Student: The target is the Macrodomain Ori protein: MAESFTTTNRYFDNKHYPRGFSRHGDFTIKEAQLLERHGYAFNELDLGKREPVTEEEKLFVAVCRGEREPVTEAERVWSKYMTRIKRPKRFHTLSGGKPQVEGAEDYTDSDD

The starting antibody Fv is: VH: EVQLVQSGAEVKKPGSSVKVSCKASGGTFDDYDISWVRQAPGQGLEWMGGIDLQRGSINYAQKFQGRVTITADESTSTAYMELSSLRSEDTAVYYCAREDVRHDSYIDSWGQGTLVTVSS VL: NFMLTQPHSVSESPGKTVTISCTRSSGSIGSSTVYWYQQRPGSAPTTVIYSNNKRPSGVPDRFSGSIDSSSNSASLTISGLKTEDEADYYCQSLDTSAPQAVFGGGTKLTVL

Modelled complex:
Amino acid sequence: MAESFTTTNRYFDNKHYPRGFSRHGDFTIKEAQLLERHGYAFNELDLGKREPVTEEEKLFVAVCRGEREPVTEAERVWSKYMTRIKRPKRFHTLSGGKPQVEGAEDYTDSDD
Amino acid sequence: EVQLVQSGAEVKKPGSSVKVSCKASGGTFDDYDISWVRQAPGQGLEWMGGIDLQRGSINYAQKFQGRVTITADESTSTAYMELSSLRSEDTAVYYCAREDVRHDSYIDSWGQGTLVTVSS
Amino acid sequence: NFMLTQPHSVSESPGKTVTISCTRSSGSIGSSTVYWYQQRPGSAPTTVIYSNNKRPSGVPDRFSGSIDSSSNSASLTISGLKTEDEADYYCQSLDTSAPQAVFGGGTKLTVL
């Protein structure tokens, strides 16, 4: 039986999640583990660099193409991740204040 | 329309380092992957490594692990490749190449190449 | 880790068809997509095939790519050969275990 989403390298995102996927409030422990263990494979399939060979992988690619809604946890977590990296993370508004973003960036957002 | 302009040719001694730059114009710099590919005289293409500018992640070919360093400066839209402990067999043309990270990605732009000559 | 093996050189007459092979030494050719690059003398390479059989905008439809699982190879086919097609051609695929890009050794095409 062929395994789905195999890869040997741990996946990370130093730009949006410098402390790891589980340390920024966006992902549960299980979701972060899926991204770390399988994120290279998810990305390769999404970009068309890797052929989907299992039924799970074929269905995953169809979600990436917008042909299906996400159903499995892998499909939901990758879709959620892609949505989150297209929109800057915001701090909660303090009483009477504007949202603040750590760093030197403008407060303007890019929508997904 | 998108252009990658590389730094000029260099002549280096064995044991030294070289740092090649690759300046991108057009588009949003951090929407692309940048790869570094070299070609020794009369030889084929050899992938050295690449950087995912959206995520800040870097991969190196096993052959160059420990000798190559890839970096980028978003404020100048410039990627860099530094190769250390140079040997005569490192004499080559070094290319940067840009890959659109959208669905069905491929390399859509190559720099003009930078000749690095390593000689005593 | 695998190698991609190409013939060193091929030649054919204008108007004819040439096929350049790219054989993968281990693992399935179908596990990763295959790219083809053209490099004319003194120039940087350009992409002529991506995703096994797709052409970038501006690449003539006489360039085609295919995969043959039985021989574990990819092929670049150029029909209606023109003198301007005289160049070096490289296949490339992804080694997902490293990960790293792997180039074939290149094929010099001579148009006689």

How does it sit?

Tutor: Every structure and binding effect here is a computed prediction, not a measurement. H: and L: mark the binder's heavy and light chains, each numbered sequentially, and target residues have no prefix.

The Fv spans two patches. At one, CDR-H2 lies along the target loop from Y11 to K15, while H:D30 and H:E74 form salt bridges with K15. At the other, CDR-H3 and CDR-L1 hold the stretch from L47 to E51. CDR-L3 reaches T8, N9 and the helical residues Y40 and E44. We compare each variant with the parent, the best design so far.

Student: L:T33 hydrogen-bonds to the backbone of G48 and K49 and rests against K49 and E51. Say we engineer in L:T33Q. Predicted gain, loss, or no real change in binding?

Tutor: A large predicted loss, with no reliable pose. Threonine's short side chain probably places its hydroxyl just where the target backbone needs it, whereas glutamine overshoots.

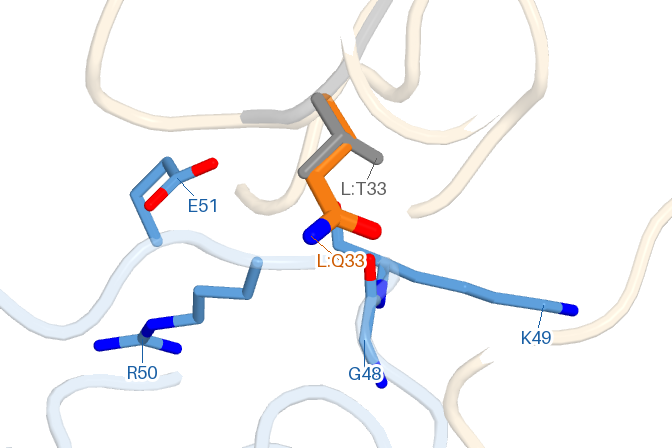
L:T33Q is laid onto the parent's pose near G48, K49 and E51, with the old side chain gray, the new one orange and target residues blue. Only one of the repeated predictions is pictured each time, with dashes for its possible hydrogen bonds; a bond that most other predictions lack is treated as absent in the text.

Student: H:R55 hydrogen-bonds to Y11, leans on D13 and pairs its backbone with those of N14 and K15. Real talk, is H:R55Y bad news?

Tutor: Yes, predicted binding suffers badly, and the binder's placement becomes uncertain. A rigid ring probably cannot reproduce arginine's reach and hydrogen bonding.

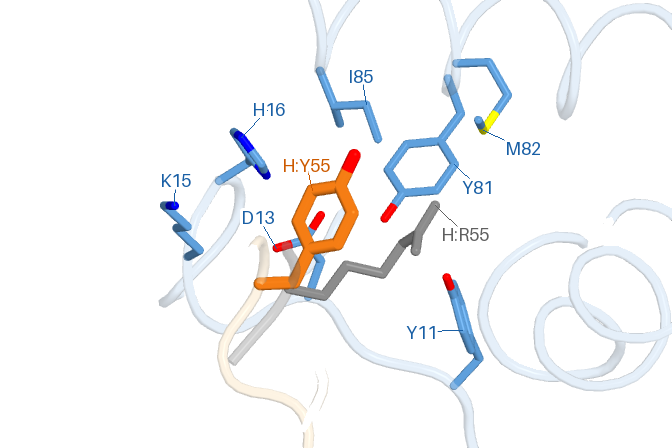
H:R55Y is laid onto the parent's pose near Y11, D13 and Y81.

Student: L:P99 sits against N9 and Y40. Is the L:P99S variant expected to bind better than the parent?

Tutor: Yes, it is predicted to be far better, and it becomes the parent. The serine hydrogen-bonds to E44, which proline's side chain cannot do. Nearby, L:L94 now meets K49, L:T96 meets R50, and L:S97 pairs backbones with T8, suggesting that the whole loop settles more snugly.

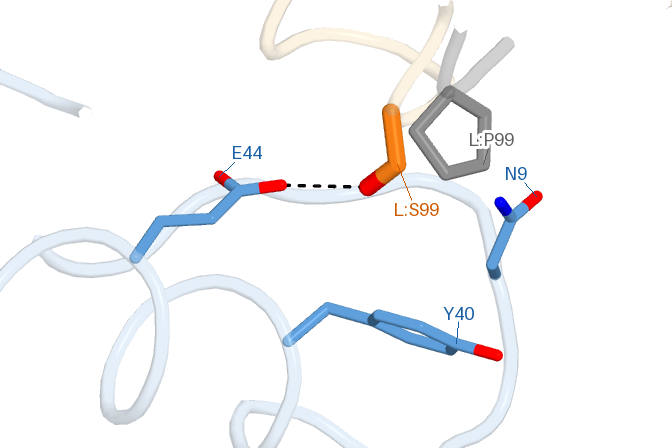
L:P99S is shown with N9, Y40 and E44.

Student: L:L94 lies against E44 and K49. If we introduce L:L94Q, is that a gain, a loss, or no real change?

Tutor: A large loss in modelled binding, leaving no trustworthy pose. Charged residues have hydrocarbon stems, and leucine may cover these better than a polar amide does.

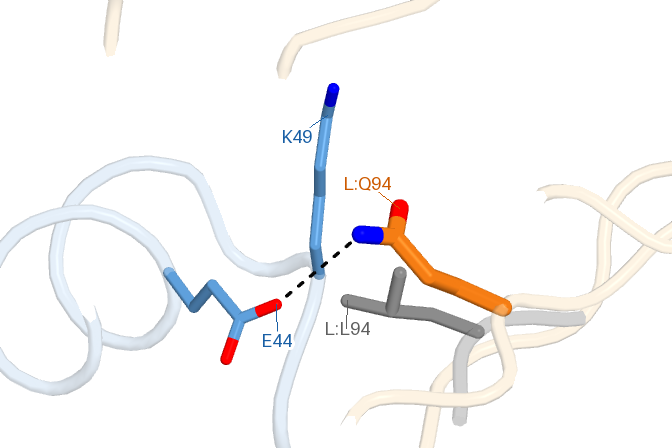
L:L94Q is shown with E44 and K49.

Student: H:D30 has that salt bridge with K15. Is H:D30A bad news for binding?

Tutor: Yes, predicted binding falls sharply, and no dependable complex emerges. Alanine cannot pair with the lysine, and H:E74 apparently does not suffice alone.

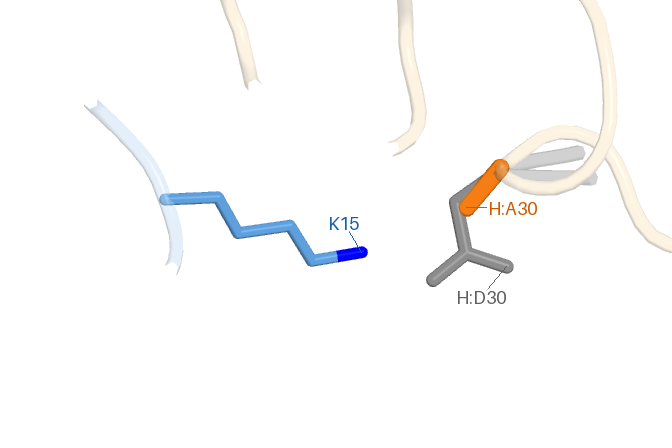
H:D30A is shown with K15.

Student: L:T96 rests on R50. Does the L:T96D variant beat the parent?

Tutor: No, it is predicted to be a far poorer binder, with no settled pose. Aspartate beside arginine sounds attractive, but it may sacrifice threonine's packing and bring negative charge too close to E44.

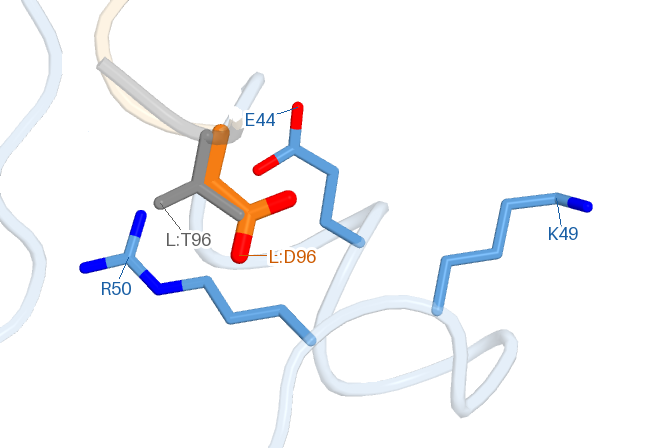
L:T96D is laid onto the parent's pose near E44, K49 and R50.

Student: H:E99 forms a salt bridge with K49, and L:G30 only grazes E51. Say we combine H:E99Q and L:G30K. Gain, loss, or no real change?

Tutor: A large predicted loss, and the pose is unreliable. Neutralizing a partner of K49 is a plausible cause, but so is forcing lysine into a glycine's place. The pair doesn't tell us which mutation is responsible.

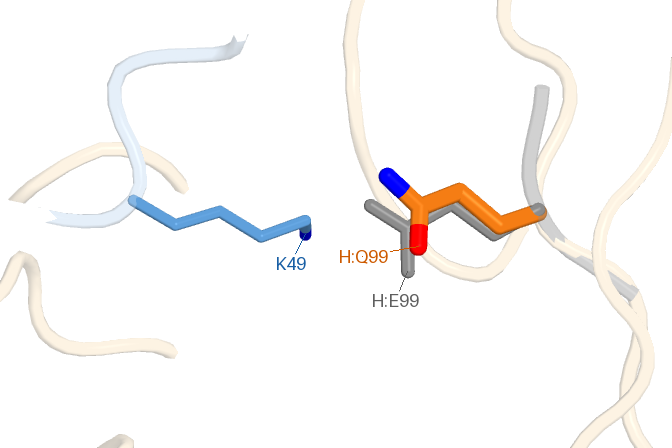
H:E99Q is laid onto the parent's pose near K49.

Student: In the current parent, H:R55 hydrogen-bonds to both Y11 and Y81 and lies against them and D13. Does H:R55V spell trouble?

Tutor: Yes, predicted binding suffers. Valine keeps the D13 contact and the backbone bonds to N14 and K15, but loses both tyrosines, which likely explains the drop. CDR-H3 contacts also shift: H:V101 meets L47, H:H103 trades packing against R65 for a backbone hydrogen bond to R90, and H:D104 loses its backbone bond with L47.

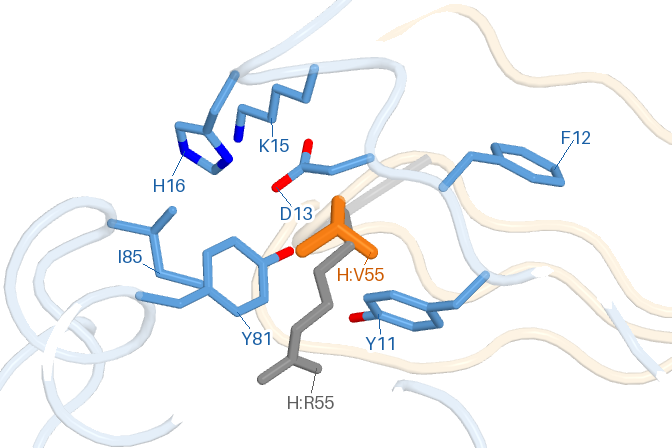
H:R55V is shown near Y11, D13 and Y81, with the parent laid onto the variant's pose.

Student: H:R55K keeps the positive charge where arginine meets Y11, D13 and Y81. Is that a better binder than the parent?

Tutor: No, it is computed to be far poorer and cannot be placed with confidence. With tyrosine, valine and lysine all falling short, the site seems to need arginine's flat, hydrogen-bonding guanidinium group. The contacts don't explain why valine costs least.

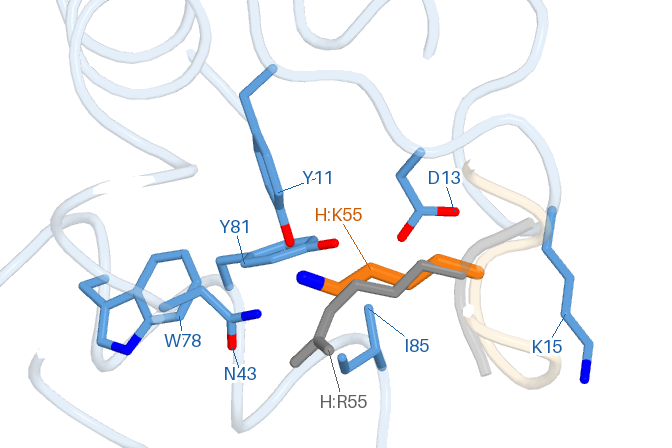
H:R55K is laid onto the parent's pose near Y11, D13 and Y81.

Student: L:A98 hydrogen-bonds to N9 through its backbone. Suppose we make L:A98S. Gain, loss, or neither?

Tutor: A predicted gain, so it joins L:P99S in the parent. The N9 bond stays, and L:L94 loses its packing against K49. A hydroxyl may suit these polar surroundings, but no new contact accounts for the improvement.

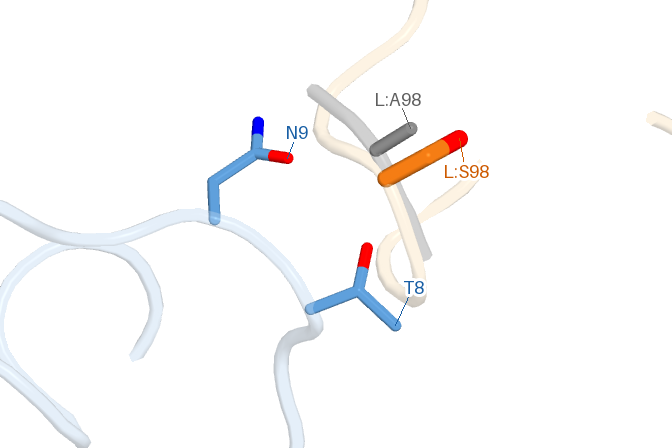
L:A98S is shown with T8 and N9.

Student: L:S32 only brushes K49, R50 and E51. Frankly, is L:S32K bad news?

Tutor: Yes, expected binding drops steeply, with no convincing pose. A long, positive side chain may crowd the loop or be repelled by K49 and R50. Light contact doesn't mean a position is free to change.

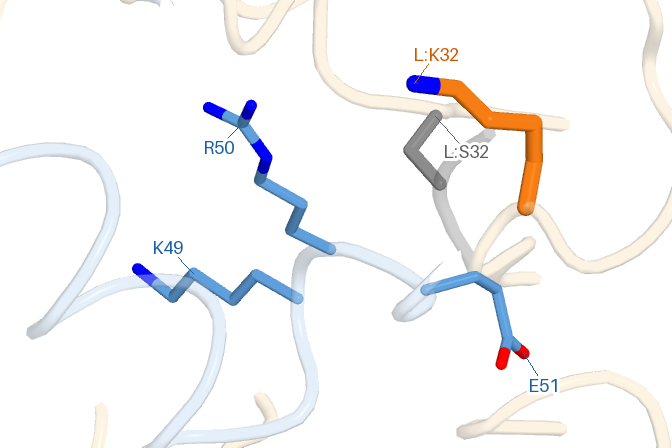
L:S32K is laid onto the parent's pose near K49, R50 and E51.

Student: L:G30 has only glancing contact with E51 and V53. Is the L:G30S variant better than the parent?

Tutor: No, they are predicted to be on par, so glycine stays. Serine merely grazes E51, apparently fitting without adding anything useful.

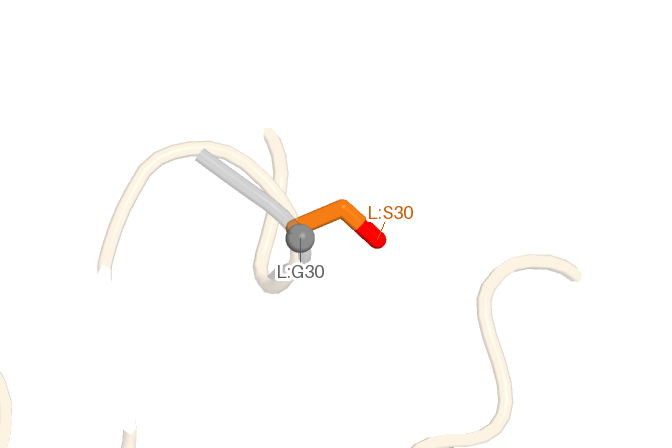
L:G30S is shown with no target residue close enough to draw.

Student: H:S57 sits against F12, and H:R102 scarcely reaches L47. Say we engineer in H:S57L and H:R102K together. Gain, loss, or no real change?

Tutor: A predicted gain, and both enter the parent. Leucine nestles among Y11, F12 and Y40, while H:K102 still only skims L47. H:Q54 also gains a backbone hydrogen bond to H16, and L:S99 now rests on Y40. Filling the aromatic patch is a plausible explanation, though neither mutation is tested alone.

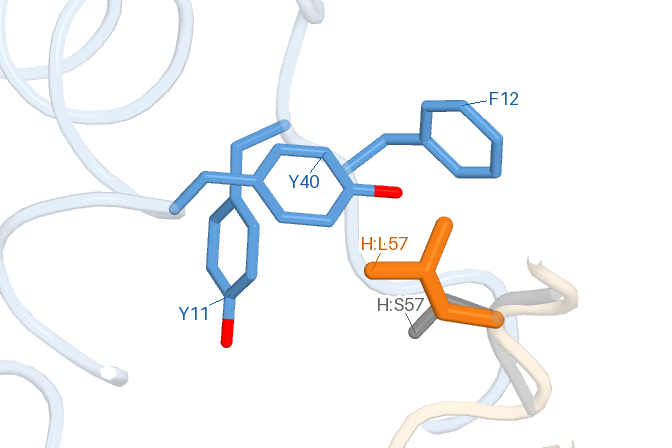
H:S57L is shown with Y11, F12 and Y40.

Student: H:V101 makes only faint contact with L47. Is H:V101T bad news?

Tutor: No, the prediction is neutral, and the parent keeps valine. Threonine touches L47 just as lightly, and the bond from H:Q54 to H16 disappears. A similarly shaped side chain probably matters little at so marginal a contact.

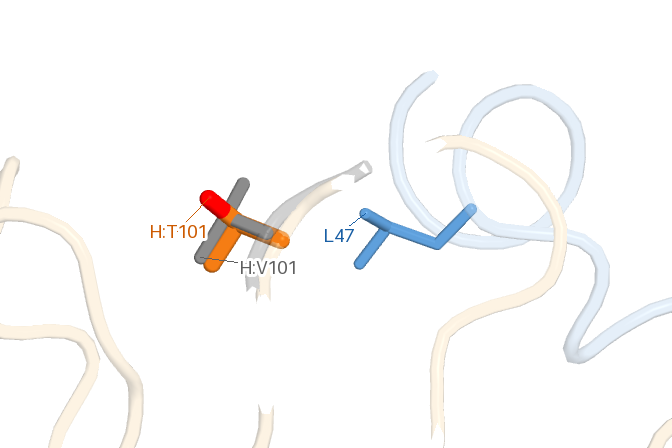
H:V101T is shown with L47.

Student: Which design ranks highest overall?

Tutor: The one carrying L:P99S, L:A98S, H:S57L and H:R102K. It is predicted to bind far better than the start, with a confidently modelled interface.

Its sequence is: VH: EVQLVQSGAEVKKPGSSVKVSCKASGGTFDDYDISWVRQAPGQGLEWMGGIDLQRGLINYAQKFQGRVTITADESTSTAYMELSSLRSEDTAVYYCAREDVKHDSYIDSWGQGTLVTVSS VL: NFMLTQPHSVSESPGKTVTISCTRSSGSIGSSTVYWYQQRPGSAPTTVIYSNNKRPSGVPDRFSGSIDSSSNSASLTISGLKTEDEADYYCQSLDTSSSQAVFGGGTKLTVL

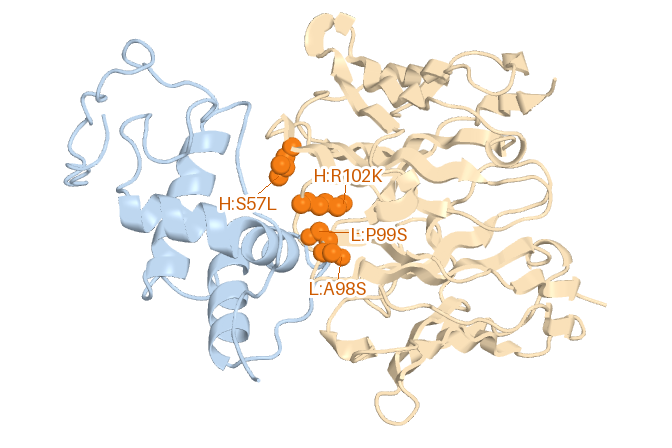
The whole final complex shows the target in pale blue and the binder in pale orange, with side chains that differ from the start as orange spheres.

Student: So what does this target want from a binder?

Tutor: The predictions favor arginine at H:55, facing Y11 and Y81, and acidic partners for the target's lysines: H:D30 for K15 and, less certainly, H:E99 for K49. On the light chain, they favor threonine at L:33 for the G48 and K49 backbone, leucine at L:94 against E44, and threonine at L:96 against R50. Serines are preferred at L:98 and L:99, the latter hydrogen-bonding to E44. Leucine at H:57 appears to suit the aromatic patch, though its evidence is shared with H:R102K.

They argue against replacing H:R55 even with lysine, removing the charge of H:D30, or putting glutamine at L:33 or L:94. They also disfavor lysine at L:32 and aspartate at L:96, where the target mixes positive and negative residues and one nearby opposite charge is a poor guide.